Reshaping a minibinder against a YpoC-like protein

The target was a YpoC-like domain-containing protein from Mesobacillus, possibly one domain of a larger chain.

Target sequence: MGKYFEVPIELQNSFFFPECLIEWEDNLVTTFNPNHPFQYELGYYAGMEGLRPWETPEEGIPLLLKEWKKIKGQLEELFATRKTGAAIEPMKQSIALFVEILFWTNKGPVRFPLMHIEELKIKPVNVIERLEFIIAKPQLYHSYIQLSELLIEQEKHFIKERLLKMNSKNVQE

The starting design was a 67-residue minibinder: SREERERLEREFREFIDLAFAFLRLPNNTPEEVEELRQIFEAFIDLNPVNRELGEKIRPELEEAMAQ

The two are predicted to dock like this:
Amino acid sequence: MGKYFEVPIELQNSFFFPECLIEWEDNLVTTFNPNHPFQYELGYYAGMEGLRPWETPEEGIPLLLKEWKKIKGQLEELFATRKTGAAIEPMKQSIALFVEILFWTNKGPVRFPLMHIEELKIKPVNVIERLEFIIAKPQLYHSYIQLSELLIEQEKHFIKERLLKMNSKNVQE
Amino acid sequence: SREERERLEREFREFIDLAFAFLRLPNNTPEEVEELRQIFEAFIDLNPVNRELGEKIRPELEEAMAQ
Repeated sequence: MGKYFEVPIELQNSFFFPECLIEWEDNLVTTFNPNHPFQYELGYYAGMEGLRPWETPEEGIPLLLKEWKKIKGQLEELFATRKTGAAIEPMKQSIALFVEILFWTNKGPVRFPLMHIEELKIKPVNVIERLEFIIAKPQLYHSYIQLSELLIEQEKHFIKERLLKMNSKNVQE
Repeated sequence: SREERERLEREFREFIDLAFAFLRLPNNTPEEVEELRQIFEAFIDLNPVNRELGEKIRPELEEAMAQ
């Protein structure tokens, strides 16, 4: 029997955590596992020691983008074969990746409700409204297209931040 | 110093990698592309150690910017 863990209030969200309890594994906060959305935030808000990838986003975000590329291929196949019901779980995983990338770009852990996105400086235009639509209808191909656009936009923001930091150092010489 | 020169070369190579990563993404605007060009030129103009690599890579970078 695994140890059960109550979802911290900062992560309570009926879409991602429809049940209040999650089965905990000892290595959850130390080993990247794409099947466990918000794994590092869960440990952080529970007061556990573990990795804090939002403190070094240049290391963590590429791993999330790599996982998205893999799931993107799976989603393309599912929608092409009209298996839209089967797309819901990979869409949920992909939405979680986007939310992680969004917050980690801003050097903070994910927190809900989604209105906290208003406080972020580096984000896509109208991201809350777009994200709420995607979450409300994850089985729609249109939601997948919108999510793909959000991921592209946020990756561009992340790269721009790194480029601006490099340019600032270069000019100051 | 040799350490400063090596740091500047390393940063320029990182810029090159990031610039191509950005240019491979869709829907780049002319403003975004021009900003990348300005940063590229600054790396070459401000640090002569980067000139040889910069001129070597310039044709490929300009081709990517035109896409």

The site lay on a helix near the target's C-terminus, running from I152 to V171, with E173 in the loop beyond. It mixed hydrophobic I159, L163, L164 and M166 with charged K156, K160 and R162 and polar N167 and N170. The binder met it with its first two helices and the loop between them.

All structures and binding outcomes here came from computation, not measurement. Each candidate was built from, and compared with, the leading design at that point, called the parent. Substitutions always refer to binder residues.

The first candidate was F15E+L18I+L25E. In helix 1, F15 had rested on target L163, and L18 on I159, R162, L163 and M166; L25 in the loop lay against target E155 and K156. Predicted binding was greatly diminished, and the candidate was dropped. I18 no longer reached I159 or M166, E15 put a charge against hydrophobic L163 and M166, and E25 approached the like-charged E155. Any of these could have been costly.

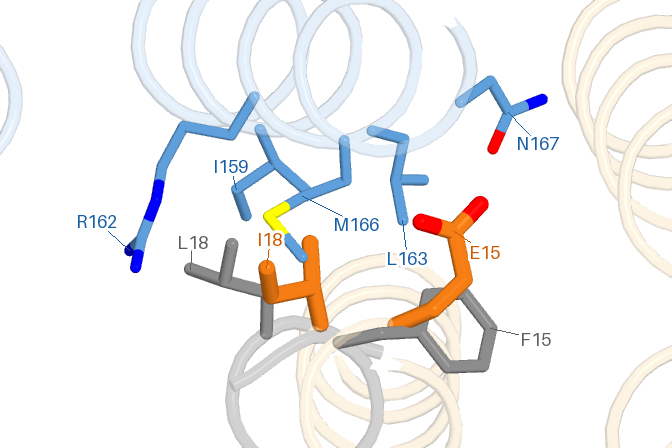
Binder L18I and F15E near target I159, R162, L163 and M166, with old side chains in gray, new ones in orange and target residues in blue. Only one of the repeated predictions is pictured each time, with dashes for its possible hydrogen bonds; the text counts only contacts that most of the models share.

Next came E11L+E14L+L36Y. In helix 1, E11 had only grazed target M166 and K169, while E14 formed a salt bridge with R162 and touched M166. L36 in helix 2 scarcely reached target L163. This variant was predicted to be a better binder and became the parent. L11 and L14 both lay against M166, and Y36 against L163. Added hydrophobic contact may have outweighed the lost salt bridge, though no single substitution could be credited.

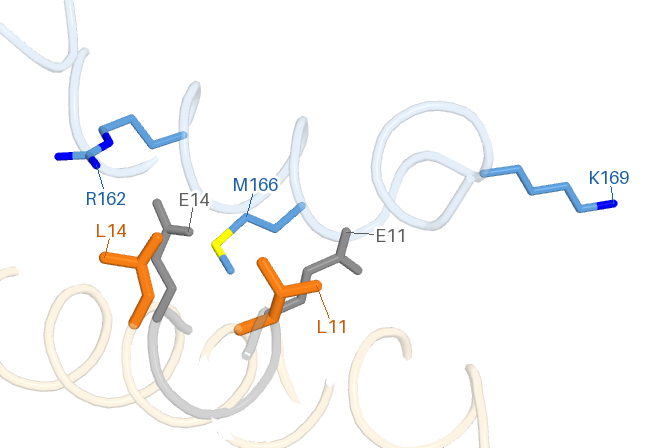
Binder E14L and E11L beside target R162, M166 and K169.

In P26V+N28R+A42K, the loop's P26 had touched target I152 and made a backbone hydrogen bond to K156, which N28 also hydrogen-bonded. A42 in helix 2 had little contact with target N167. Versus the parent, this variant was expected to be much the weaker binder and was discarded. V26 and R28 hardly engaged the target, and K42 added nothing. Losing the loop's hydrogen bonds to K156 was a plausible cause.

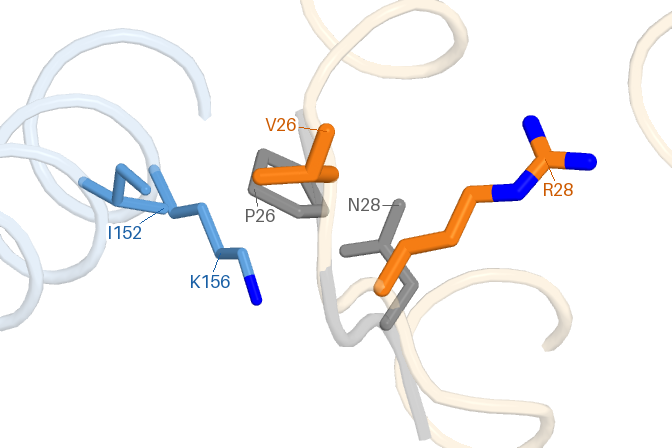
Binder P26V and N28R beside target I152 and K156.

A19M+D45G changed A19 in helix 1, which had just brushed target L163, and D45 in helix 2, which had no consistent target contact. With these substitutions, the modelled complex was tighter, and both were carried forward. M19 reached L163, while G45 still made no lasting contact. The longer nonpolar side chain probably covered L163 better, although an indirect effect of glycine could not be excluded.

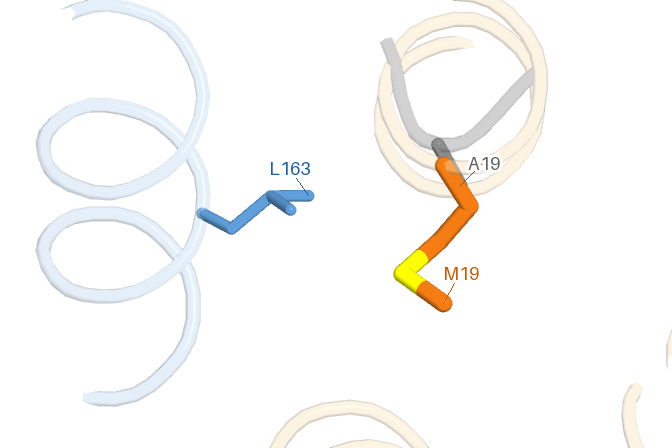
Binder A19M next to target L163.

E35L+Y36F+I39D altered helix 2. E35 had formed a salt bridge with target K160. Y36 had touched K160 and L163 and hydrogen-bonded to the backbone of K156 and K160, while I39 touched L164 and made a backbone hydrogen bond to N167. The variant was predicted to be strongly affinity-lowering and was rejected. L35 largely left K160, F36 retained only L163, and D39 traded its contacts for a salt bridge with K160. That replacement bridge apparently could not offset the losses, including the nonpolar cover on L164.

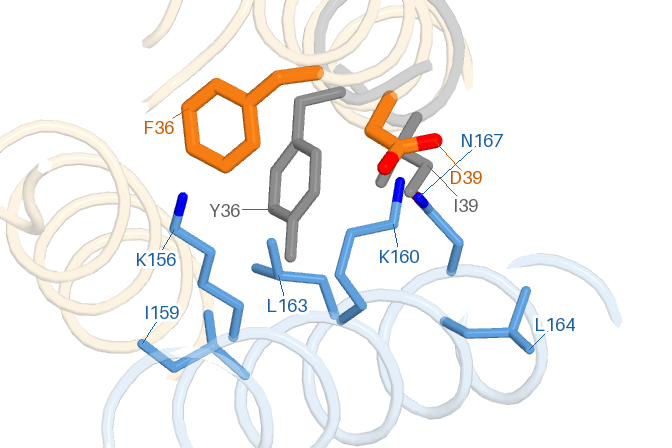
Binder Y36F and I39D near target K156, K160, L163, L164 and N167.

Farther along helix 2, A42Q+L46N replaced A42, at the fringe of target N167, and L46, which lay against N167 and N170. Predicted binding was preserved, and the parent stayed. Q42 now leaned on N167, whereas N46 only skimmed V171. A gain and a loss may have cancelled, or neither mattered much.

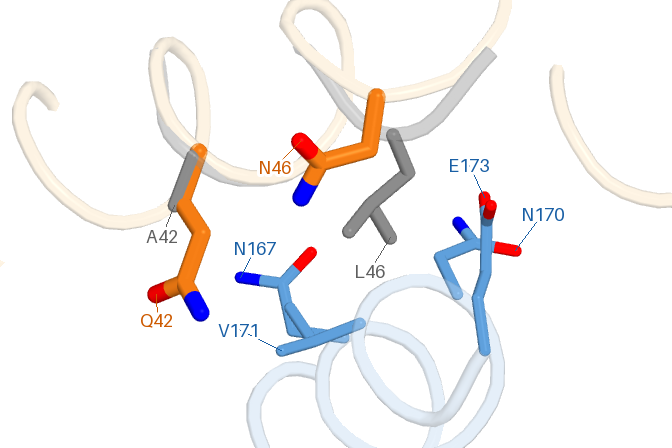
Binder L46N and A42Q near target N167, N170 and V171.

N28F+F43R replaced the loop asparagine that hydrogen-bonded to target K156 and the helix 2 phenylalanine lying on M166 and N167. It was computed to be a worse binder than the parent and was set aside. F28 made little contact with K156. R43 kept N167 and hydrogen-bonded to the M166 backbone, but binder L11 lost M166. As with N28R, the missing bond to K156 may have contributed.

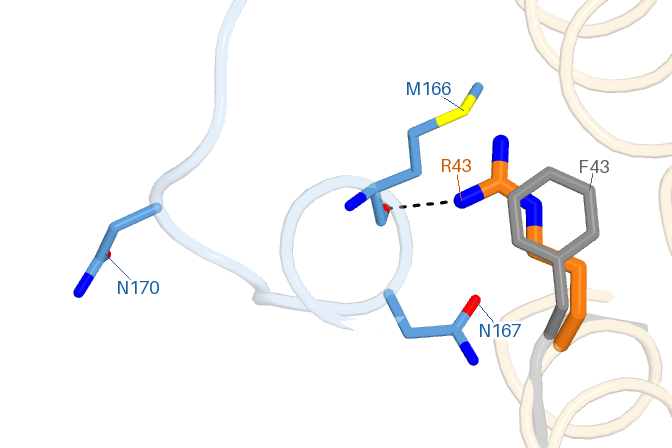
Binder F43R beside target M166, N167 and N170.

L14E+Y36L+A42Q restored two starting residues and revisited position 42. L14 had touched target M166, Y36 had engaged K156, K160 and L163, and A42 had been marginal at N167. Versus the parent, this was the stronger binder in the predictions, and it became the new parent. E14 regained the R162 salt bridge, Q42 hydrogen-bonded to N167, and binder L18 recovered I159, although L36 hardly met L163. These gains may have helped, and the tyrosine's hydrogen bonds appeared dispensable. Of the earlier E11L+E14L+L36Y, only E11L now remained.

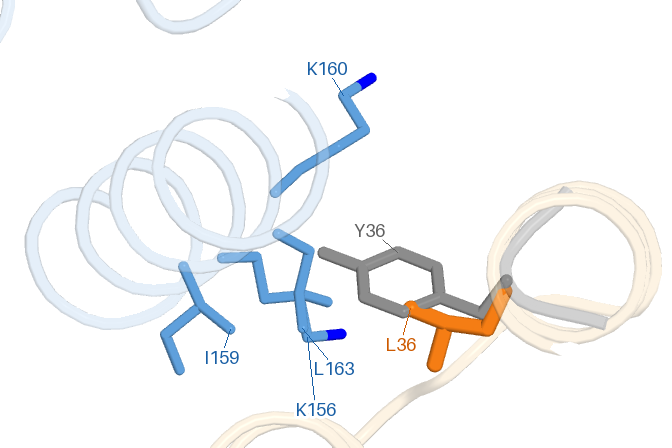
Binder Y36L near target K156, I159, K160 and L163.

In F15N+L18W+Q42L, F15 had covered target L163 and M166, L18 had touched I159, R162 and L163, and Q42 had hydrogen-bonded to N167. When these substitutions were introduced, the modelled complex was far weaker, so the parent was kept. N15 placed a polar group on the hydrophobic surface, and L42 lost the hydrogen bond. W18 reached farther, to target F158 and M166, but binder L11, N27 and I39 each lost an interaction. The bulky tryptophan may have disturbed the fit despite touching more of the target.

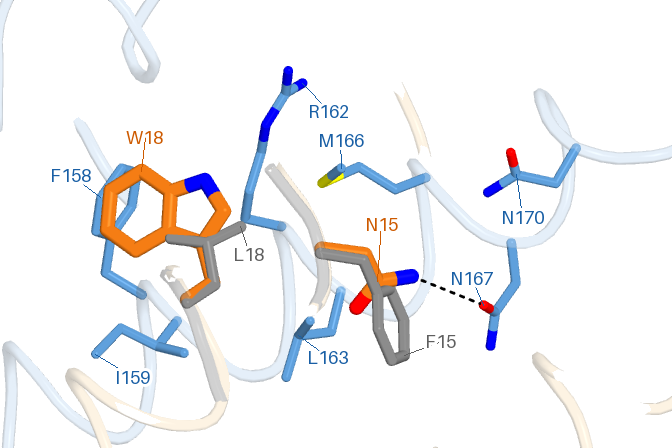
Binder L18W and F15N among target F158, I159, R162, L163 and M166.

R7S+L36I+Q42E changed R7 in helix 1, then salt-bridged to target E173, along with L36 at the edge of L163 and Q42, hydrogen-bonded to N167. It was predicted to be affinity-preserving and was not adopted. S7 left the target, I36 stayed marginal, and E42 touched N167 without the hydrogen bond. Neither lost interaction seemed essential.

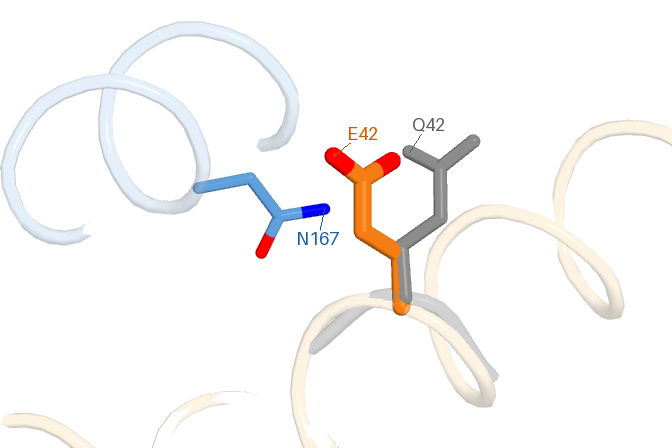
Binder Q42E next to target N167.

R7A+L11I+I39L again replaced the partner of target E173, together with L11 on M166 and I39, which touched K160 and L164 and hydrogen-bonded to N167 through the backbone. Computed binding was essentially unchanged, as was the parent. A7 made no stable contact, I11 kept M166, and L39 lay on L163 and L164 with the backbone bond intact. Similar hydrophobic side chains seemed interchangeable here.

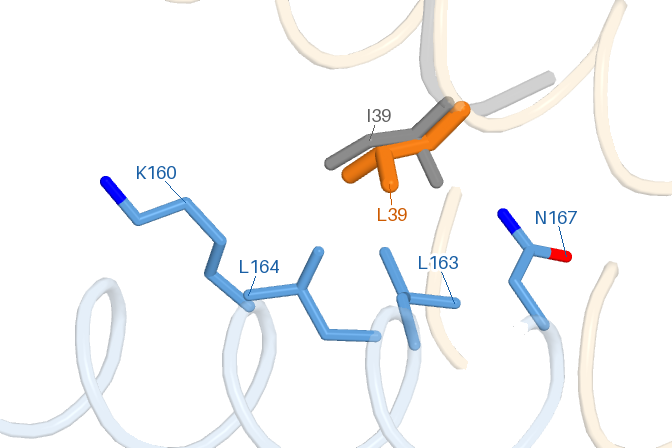
Binder I39L among target K160, L163, L164 and N167.

E14Y+E32Q+F43H replaced E14, salt-bridged to target R162, E32 in helix 2, salt-bridged to K156, and F43, resting on N167. The variant was expected to be as good a binder as the parent, which was retained. Y14 hydrogen-bonded to R162 and still touched M166, H43 hydrogen-bonded to N167, and Q32 mostly lost K156. The new hydrogen bonds may have compensated for the salt bridges.

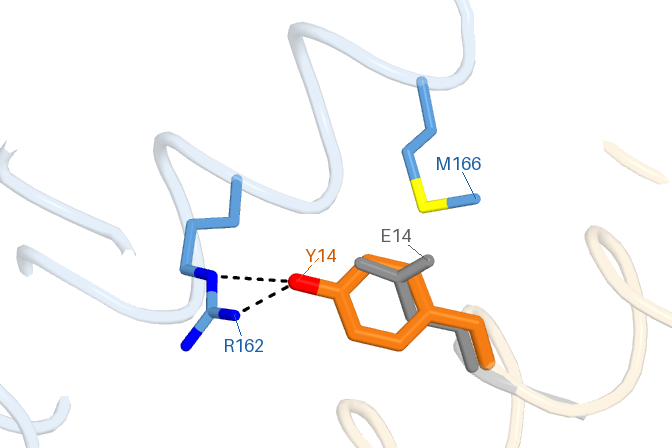
Binder E14Y beside target R162 and M166.

F15I+F22E changed two helix 1 aromatics: F15 on target L163 and M166, and F22 on K156 and I159. Versus the parent, it was predicted to be a far weaker binder and was dropped. Both new residues kept the same neighbors, so the contacts alone did not explain this. Isoleucine may have filled the space less well, or glutamate may have been poorly solvated against I159.

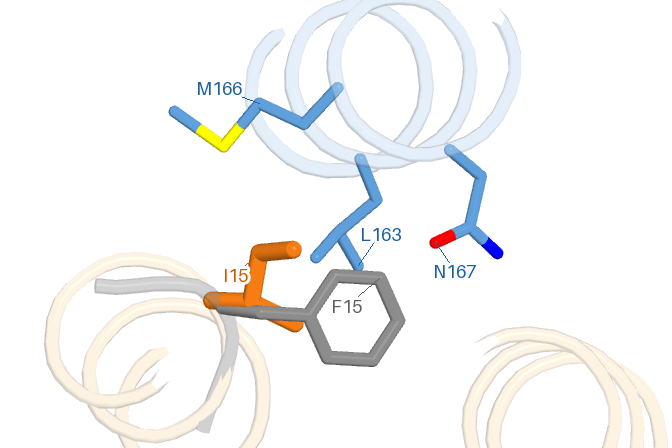
Binder F15I near target L163, M166 and N167.

L11I+E14F+M19L also lay in helix 1, where L11 and E14 had touched target M166, E14 had paired with R162, and M19 had rested on L163. The modelled complex was about as tight as before, and the parent remained. I11 loosened from M166, F14 kept M166 without the salt bridge, and L19 still reached L163. Position 14 appeared permissive, and leucine seemed an adequate stand-in at 19.

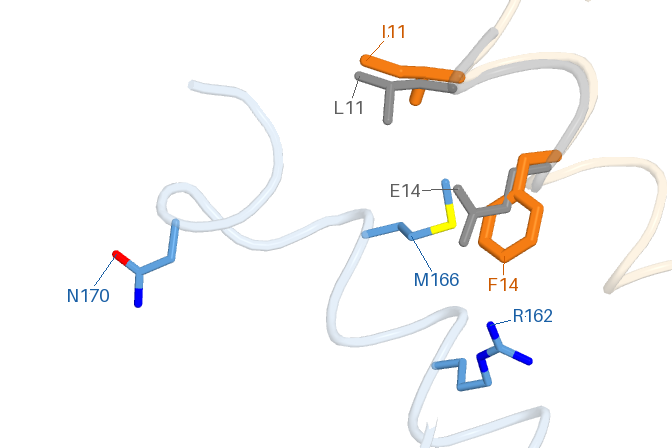
Binder E14F and L11I near target R162, M166 and N170.

In L11E+L25Y+I39M, L11 had touched target M166, L25 had lain on E155 and K156, and I39 had engaged K160, L164 and N167. The variant was computed to be affinity-lowering and was rejected. E11 largely lost M166, while M39 made the same contacts as the tolerated L39. Y25 gained I152 and a hydrogen bond to E155, but binder P26 lost I152, and both P26 and N27 lost their backbone bonds to K156. A disturbed loop, the exposed M166 or both could have been responsible.

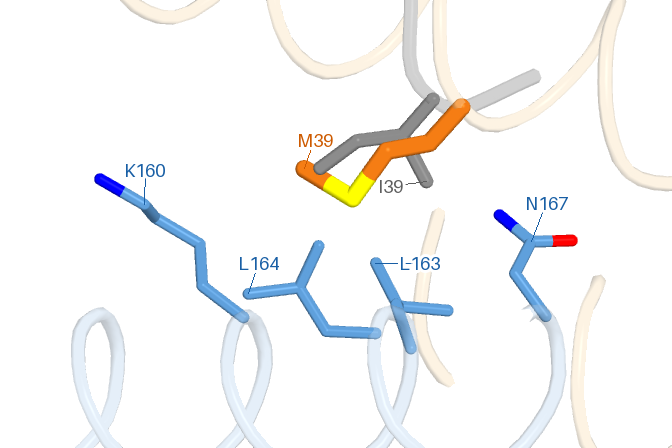
Binder I39M among target K160, L163, L164 and N167.

P26K+N27G replaced loop residues that had made backbone hydrogen bonds to target K156, with P26 also touching I152. Predicted binding was preserved, and the parent was kept. The I152 contact disappeared, but both backbone bonds survived. Set beside P26V+N28R, this suggested that the loop's hydrogen bonding mattered more than the proline itself.

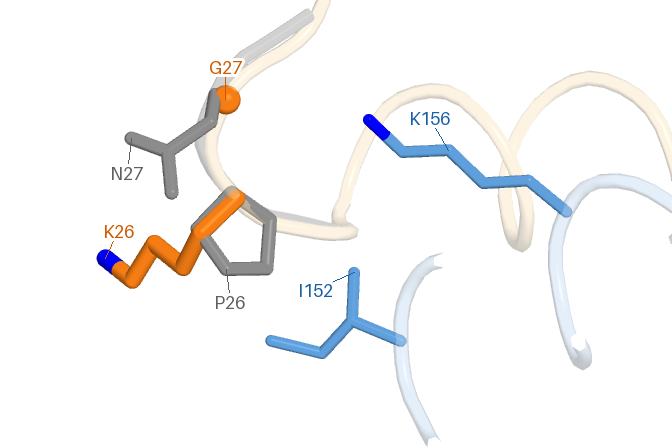
Binder P26K and N27G beside target I152 and K156.

The best design overall was the one produced by L14E+Y36L+A42Q. It differed from the start by E11L+A19M+A42Q+D45G and was predicted to bind far better, with a confidently modelled interface.

Final sequence: SREERERLERLFREFIDLMFAFLRLPNNTPEEVEELRQIFEQFIGLNPVNRELGEKIRPELEEAMAQ

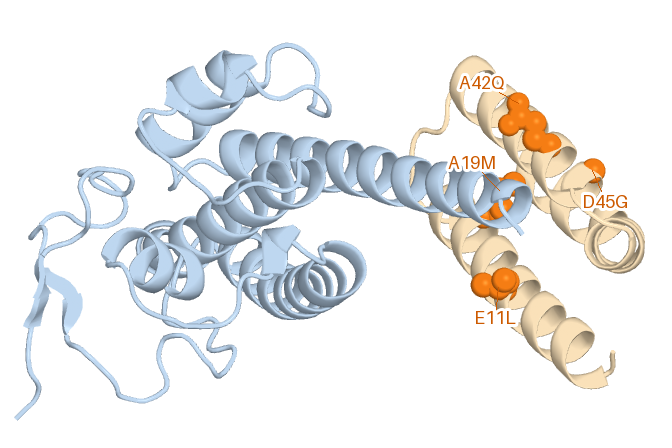
The whole final complex, with the target in pale blue, the binder in pale orange and side chains that differ from the start as orange spheres.

Taken together, the predictions favored a hydrophobic face over target I159, L163, L164 and M166. On the binder, that meant keeping F15, L18 and F22, with leucine or isoleucine at 11 and 39 and methionine or leucine at 19. They also favored a loop that held target K156 through the backbone at 26 and 27 and through N28, and were consistent with keeping E35 opposite K160. Binder positions 7, 14, 32 and 42 tolerated the loss of their polar interactions.

The predictions disfavored candidates that put charged or polar residues at 11, 15, 22 or 39, replaced L18, or broke the loop's hydrogen bonds. Because substitutions always came in groups, these patterns were better supported than the effect of any one residue.